Biochemist: A phenylalanine on a helix, with acidic neighbours, marks this site on a bacterial abasic site processing protein. The binder is a nanobody, and I number each chain sequentially, without an antibody scheme.

The target: MCGRFALFSHPEALAFDLEAEGGFDFPPPRFNIAPGSPILALRSAPDGRRSFANLHWGLIPSWAKDRRFGYRTINARAETLAEKPSFRDAFMKRRCLIPADGFYEWETTDSGKQPYFIRRAEAGLLAFAGLWGRWTDRETGEVVESATIVVTRANDLVGRIHDRMPVILDPDDFGIWLDPRSAPGPTLKGLLRPMASESLDMHPVDPRVGRSTHDDPGLIQPIEGR

The starting nanobody: EVQLVESGGGLVQPGGSLTLSCAASGFIFRMELMAWYRQAPGKKRELVAAIRSSGRAMYMDSVKGRFTISRDNAKNSVYLQMNSLRAEDTAVYYCARLSTGYKGYISWGQGTLVTVSS

Backbone model:
Amino acid sequence: MCGRFALFSHPEALAFDLEAEGGFDFPPPRFNIAPGSPILALRSAPDGRRSFANLHWGLIPSWAKDRRFGYRTINARAETLAEKPSFRDAFMKRRCLIPADGFYEWETTDSGKQPYFIRRAEAGLLAFAGLWGRWTDRETGEVVESATIVVTRANDLVGRIHDRMPVILDPDDFGIWLDPRSAPGPTLKGLLRPMASESLDMHPVDPRVGRSTHDDPGLIQPIEGR
Amino acid sequence: EVQLVESGGGLVQPGGSLTLSCAASGFIFRMELMAWYRQAPGKKRELVAAIRSSGRAMYMDSVKGRFTISRDNAKNSVYLQMNSLRAEDTAVYYCARLSTGYKGYISWGQGTLVTVSS
């Protein structure tokens, strides 16, 4: 389960890595983004223009009775999302990219849980495959746009500590993933695979990242060995 | 500390060529997005080209096909090959590091002047 990540790159680096135009009012750097927070997403309009939005992390389907549905939908499993009522309509029509500088996963050890920060081995952002939705509160009329992160089986690197990882797309695949006209078939499903292990690197970090209220650059720093 | 030292600016005729160089130190060079910006008199500084350690590059529209950005990760250096220069390319050119660290600050070089004139 991908439940924590960081986004602290300069706005022009975000636009560069996502092949998008700049000029969006980007949020400040965040080192500990947790479920239920606003997250940055890139999506394509029907005319092909890519635009950024801040979406609620936790997908709320249009048919949900209230917004608390999003507590259960921070991730969508690549293996089942095309069939699940919560995700299948979004997979057909409302895909997005969610940028991250890296994400956290915890290794369960005999002495507790050890968090790791996972990032590209070379420089650059991760682009998570996401799905989004639009929900309107029937009582208040409030509109909430929300997203989920697609997860798949871990590659060999992440698999040392956890059995799941986010689906991370390469720039060559952004176009077909973002285009709402792309058919939800073998080509799209084929993108929902783990990134190659050699493309990622990871290091242990201080367990204080476990508290989502901590948010400082020290969170991504490697710790000394045990 | 972070240092970006540009060189290679000068006076060149329209249609001519020039190579700018930037020597970088004080940070992990391969981890950073490197860029060239330029500033003409009375105008705002604008992004000309950017390059990742992978070699993936991006250019402003007016320089596509004429300018090539490159980098040498072993030498911590960034280059801008400028061909088919035009009067409107006259500017001070700045090497920049687009930080992936805390607060996302840009680090700037001191700049090198390129003048395109008959």

Structural biologist: That is the target's F16, beside D17 and E19. Every structure and outcome here is a computer prediction, not a measurement.

Biochemist: Does R30G in the nanobody help or hurt?

Structural biologist: It hurts predicted binding. R30, in CDR1, forms a salt bridge with the target's E122. Glycine has no side chain to do that, which may be why the mutant cannot be placed reliably.

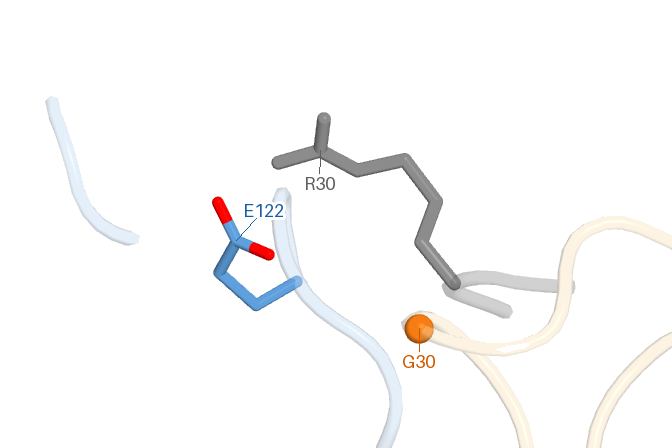
R30G near target E122, with the old side chain gray, the new residue orange and the target blue. The close-ups each come from a single predicted structure, whose polar contacts are dashed; a bond that most other predictions lack is treated as absent in the text.

Biochemist: Is M58R worth synthesizing if I want tighter binding?

Structural biologist: Likely yes: predicted binding improves, so this becomes the parent, the best design so far, on which further changes are made. In CDR2, R58 keeps methionine's packing against target F16 and adds E19, while binder R56 gains contact with target P171. Arginine plausibly suits the spot by offering a long stem to the ring and a positive tip near the acid.

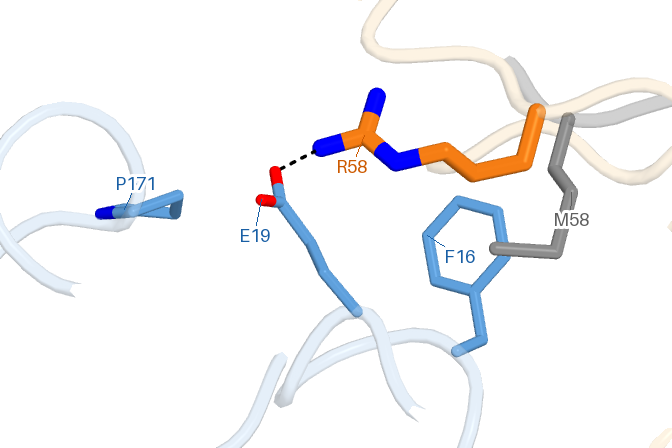
M58R with target F16, E19 and P171.

Biochemist: Is combining M31E, R52S and R58F harmful or helpful to the complex?

Structural biologist: Very harmful, the prediction says. In the parent, M31 and R52 rest against target A123, R52 also meets F16 and pairs with D17, and R58 lies against F16 and E19. The mutant has no trustworthy pose. Removing two positive charges and adding a negative one probably suits this acidic patch poorly, though no single change can be blamed.

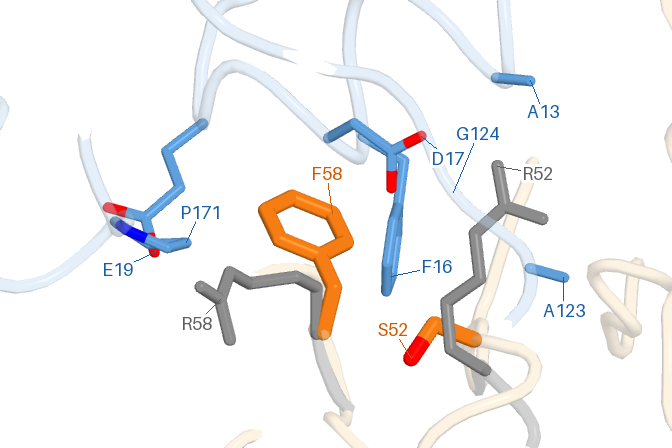
R58F and R52S laid onto the parent's pose, near target F16, D17, E19 and A123.

Biochemist: Would you say M31I pushes affinity up or down?

Structural biologist: Down, as modelled. M31 in CDR1 leans on target A123, whereas isoleucine only grazes it. The branched side chain may lack methionine's reach.

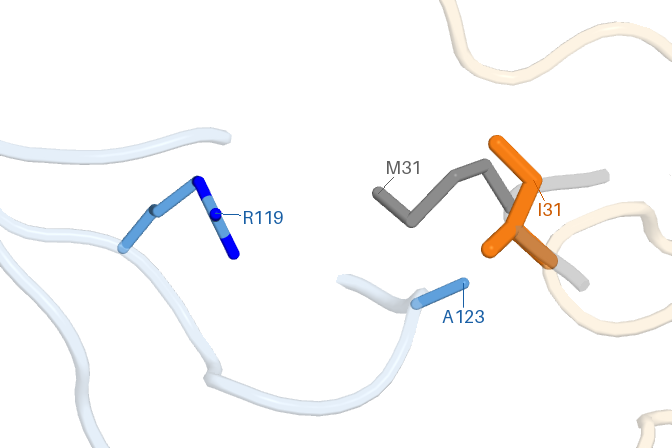
M31I beside target R119 and A123.

Biochemist: With A50Y, G101R and Y102N, does the nanobody hold on as well as before?

Structural biologist: No, its predicted hold is far weaker. The parent's A50 sits against target F16; in CDR3, G101 skims target F8 and Y102 contacts target F31 and P217. The mutant's placement is uncertain. Crowding at 50 or losing the ring at 102 could be responsible, but the changes come together.

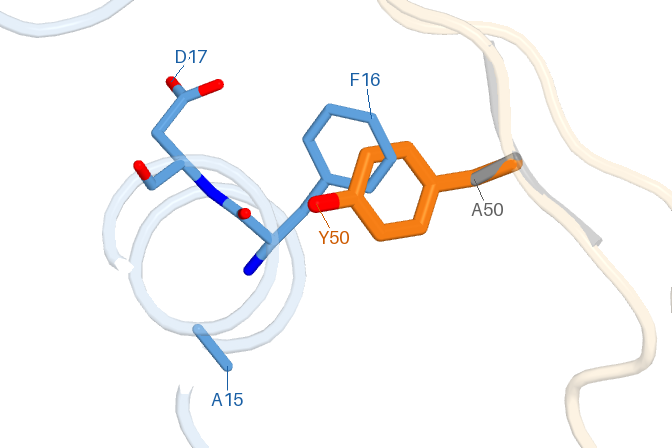
A50Y laid onto the parent's pose, with target A15, F16 and D17.

Biochemist: Do M31R, I51T and S53R together help or hurt?

Structural biologist: They hurt computed binding. In CDR2, R53 gains a salt bridge to target E122 where serine has no steady contact, and T51 brushes F16 just as isoleucine does. R31, however, loses most of methionine's contact with target A123. A new salt bridge does not guarantee a better design.

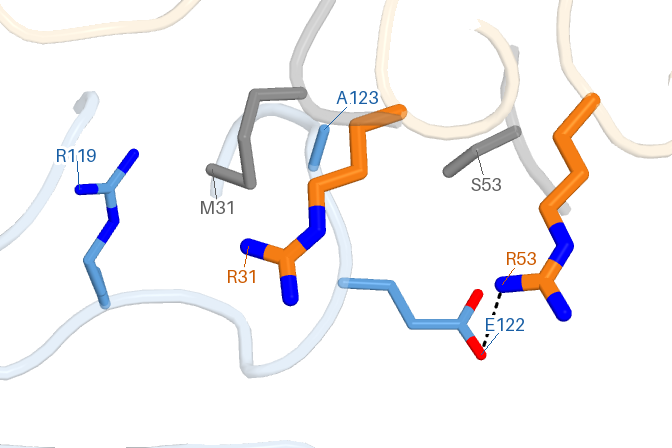
M31R and S53R with target R119, E122 and A123.

Biochemist: Is G104R worth making for tighter binding?

Structural biologist: Probably not; predicted binding looks unchanged, so the parent stays. G104 in CDR3 hardly reaches target F8 and H10. Arginine hydrogen-bonds to the target backbone at F8, S9 and P27 and lies against S9, H10, P11, P28 and P29. Those added contacts don't explain the flat result.

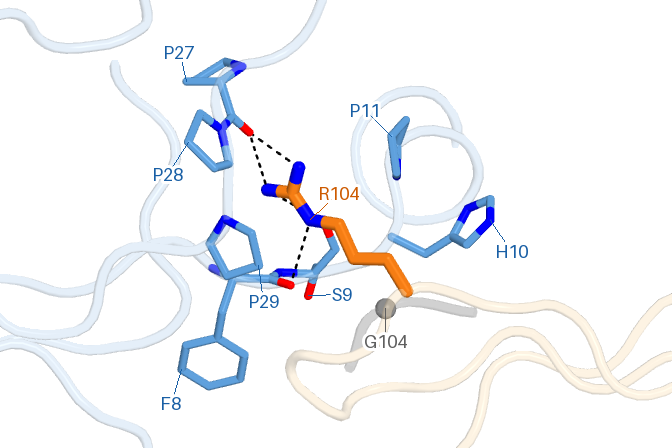
G104R among target F8 to P11 and P27 to P29.

Biochemist: Is G104R together with T100S and Y105T harmful or helpful?

Structural biologist: Helpful, by prediction, and all three enter the parent. R104 makes much the same contacts as it does alone. Binder position 100 still skims target F8 and S9, though no longer A13, and 105 still grazes H10. Since G104R alone is neutral, one or both companions seem to matter, perhaps by shaping the loop, but the contacts don't show how.

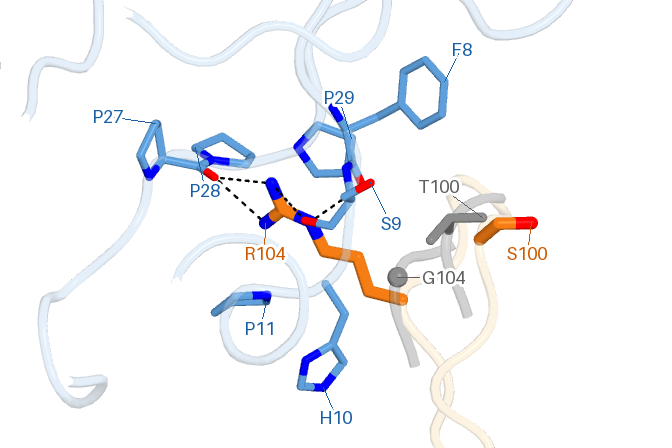
G104R and T100S with target F8 to P11 and P27 to P29.

Biochemist: I'd welcome your opinion on whether L98I moves affinity up or down.

Structural biologist: Up, by a large predicted margin, and I98 joins the parent. At this CDR3 position, leucine contacts target E12 and A13, while isoleucine contacts H10 and E12. They are the same size, so branching nearer the backbone presumably fits better, although the modest shift hardly explains so large a gain.

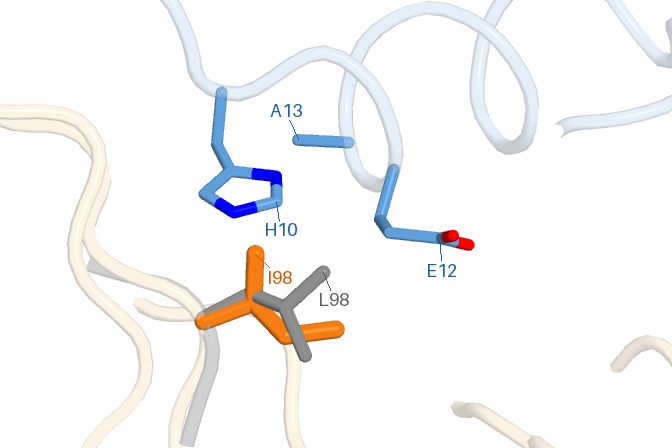
L98I with target H10, E12 and A13.

Biochemist: Does a mutant with R58P, Y102V and R104E grip the target as well as that parent?

Structural biologist: No, it is expected to grip far less well. In this parent, R58 also hydrogen-bonds to the target backbone at A15 and A20, Y102 contacts target F8, F31 and P217, and R104 keeps its backbone bonds. No dependable pose emerges for the mutant. Proline and glutamate side chains cannot donate such bonds and valine is much smaller than tyrosine, so any of them could contribute.

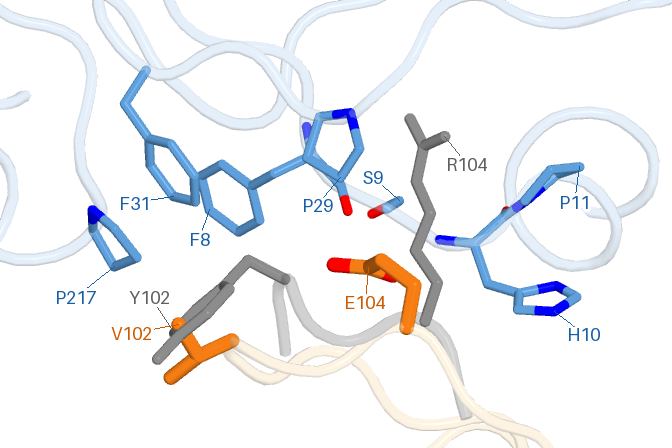
R104E and Y102V near target F8, S9, H10, F31 and P217.

Biochemist: Does R52S alone help or hurt?

Structural biologist: It hurts predicted binding badly. R52 in CDR2 lies against target F16 and forms a salt bridge with D17. Serine is short and uncharged, so it probably does neither job, and the mutant has no convincing placement.

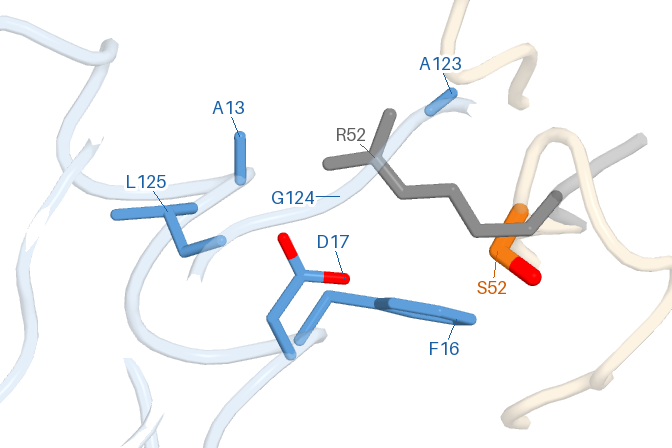
R52S laid onto the parent's pose, near target A13, F16 and D17.

Biochemist: Would L33W be worth synthesizing?

Structural biologist: No, it is predicted to bind far worse. L33 in CDR1 nestles against target A13 and F16. Tryptophan may be too bulky for that space, though its own contacts cannot be assigned reliably.

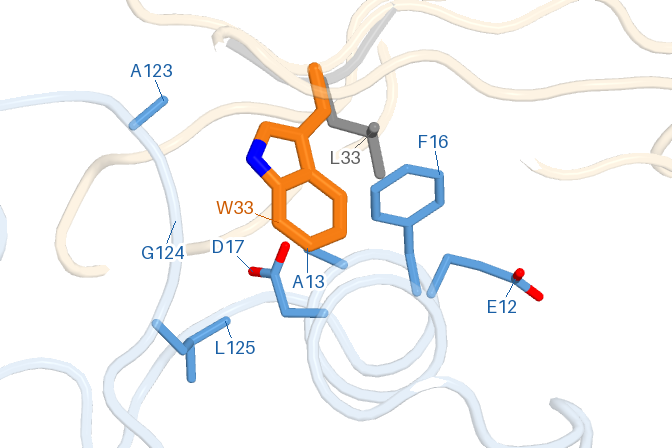
L33W laid onto the parent's pose, near target E12, A13, F16 and D17.

Biochemist: Are L33V, A50M and R104H together harmful or helpful?

Structural biologist: Very harmful to the modelled complex. V33 loses target F16 and only brushes A13, while M50 keeps F16 and adds E12. H104 retains arginine's packing but loses the backbone bond to target P27, and binder Y102 loses target F8. Both the shortened side chains and the enlarged one are suspects.

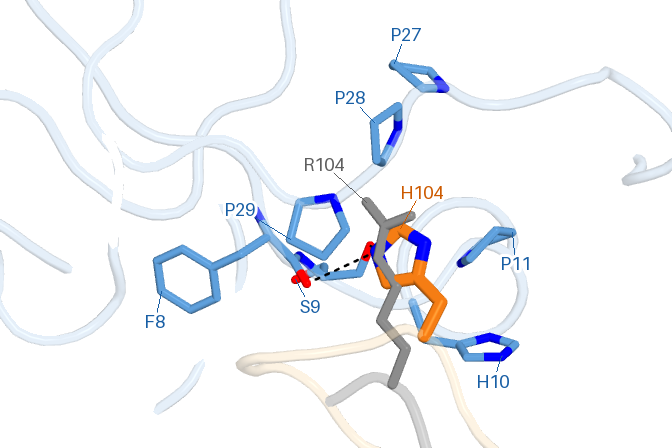
R104H with target F8 to P11 and P27 to P29.

Biochemist: Which way does R52F push affinity?

Structural biologist: Far down, in the prediction. Phenylalanine could in principle stack with target F16, but it cannot replace the salt bridge to D17, and no clear pose results. With serine also faring badly, I infer that this position needs arginine's charge and reach, beyond mere bulk.

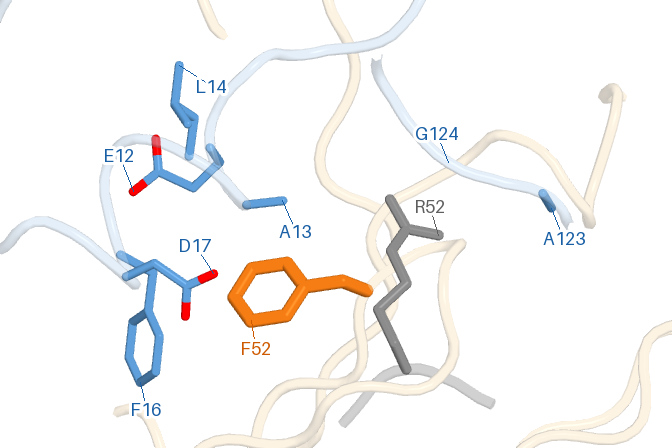
R52F near target A13, F16 and D17.

Biochemist: Does the I51F mutant hold on as well as the parent?

Structural biologist: No, its computed hold is much poorer. I51 in CDR2 scarcely meets target F16, and the mutant's pose is unresolved, so contacts don't explain this. The position usually points into a nanobody's core, where a larger ring might disturb the neighbouring A50 and R52.

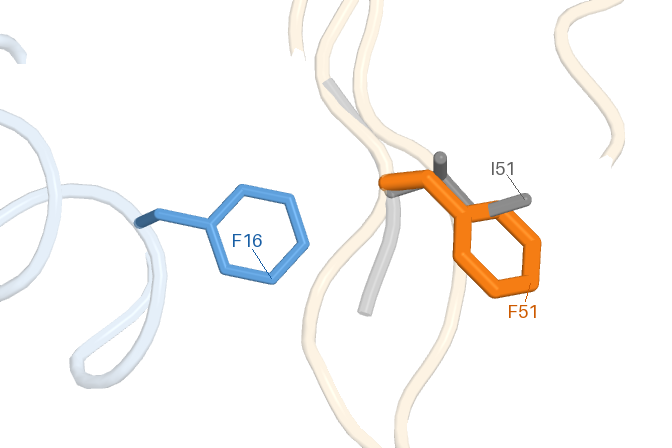
I51F laid onto the parent's pose, with target F16.

Biochemist: Does R56L help or hurt?

Structural biologist: It hurts greatly, as modelled. R56 in CDR2 forms a salt bridge with target E19 and touches P171. Leucine gives up both to lie against F16, and binder M31 picks up packing with target A123. The new nonpolar contacts apparently don't compensate.

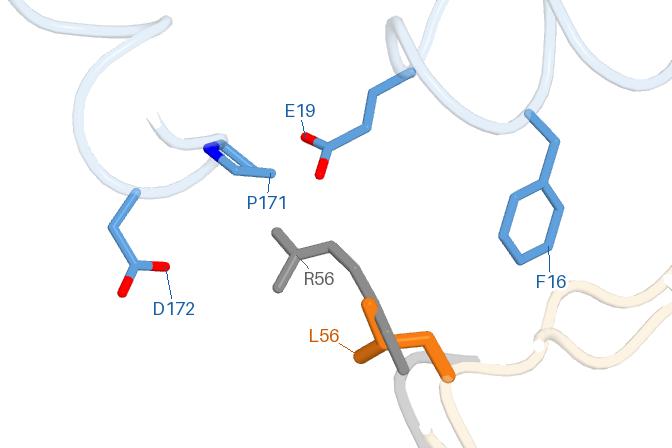
R56L with target F16, E19, P171 and D172.

Biochemist: Is R56M worth making for a tighter complex?

Structural biologist: No, it is expected to bind far worse. Methionine also trades target E19 and P171 for F16, and binder R58 loses its backbone bond to target A20. Even a long, flexible side chain falls short, which suggests the charge matters.

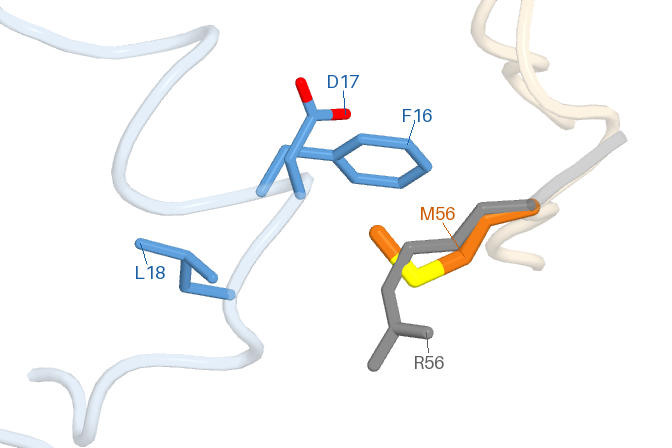
R56M with target F16, D17 and L18, the parent laid onto the mutant's pose.

Biochemist: Which design ranks highest overall?

Structural biologist: The one carrying M58R, L98I, T100S, G104R and Y105T. Its predicted binding is far better than the start's, and its interface is modelled with confidence.

Its sequence: EVQLVESGGGLVQPGGSLTLSCAASGFIFRMELMAWYRQAPGKKRELVAAIRSSGRARYMDSVKGRFTISRDNAKNSVYLQMNSLRAEDTAVYYCARISSGYKRTISWGQGTLVTVSS

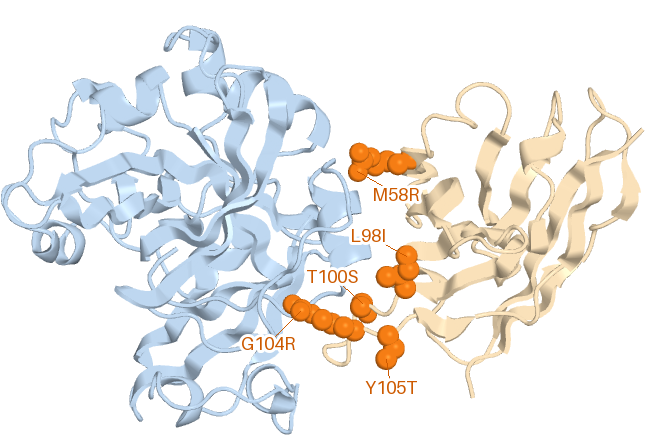
The final complex, target pale blue and binder pale orange, with side chains that differ from the start as orange spheres.

Biochemist: So what does this target want from a binder?

Structural biologist: The predictions favor surrounding target F16 with a leucine at binder position 33, a small alanine at 50, and arginines at 52 and 58. They favor positive partners for the target's acids: R52 for D17, R56 for E19 and R30 for E122. In CDR3, they prefer isoleucine to leucine at 98, against target H10 and E12. The best design also sets aromatic Y102 against target F8, F31 and P217, and R104 along the target backbone, though R104 accompanies a gain only alongside S100 and T105.

They disfavor removing those salt-bridging arginines, enlarging L33 or I51, and replacing M31 with isoleucine. The case for keeping A50 and Y102 is less direct, because they change only in combinations. Extra contacts alone are no promise of better predicted binding.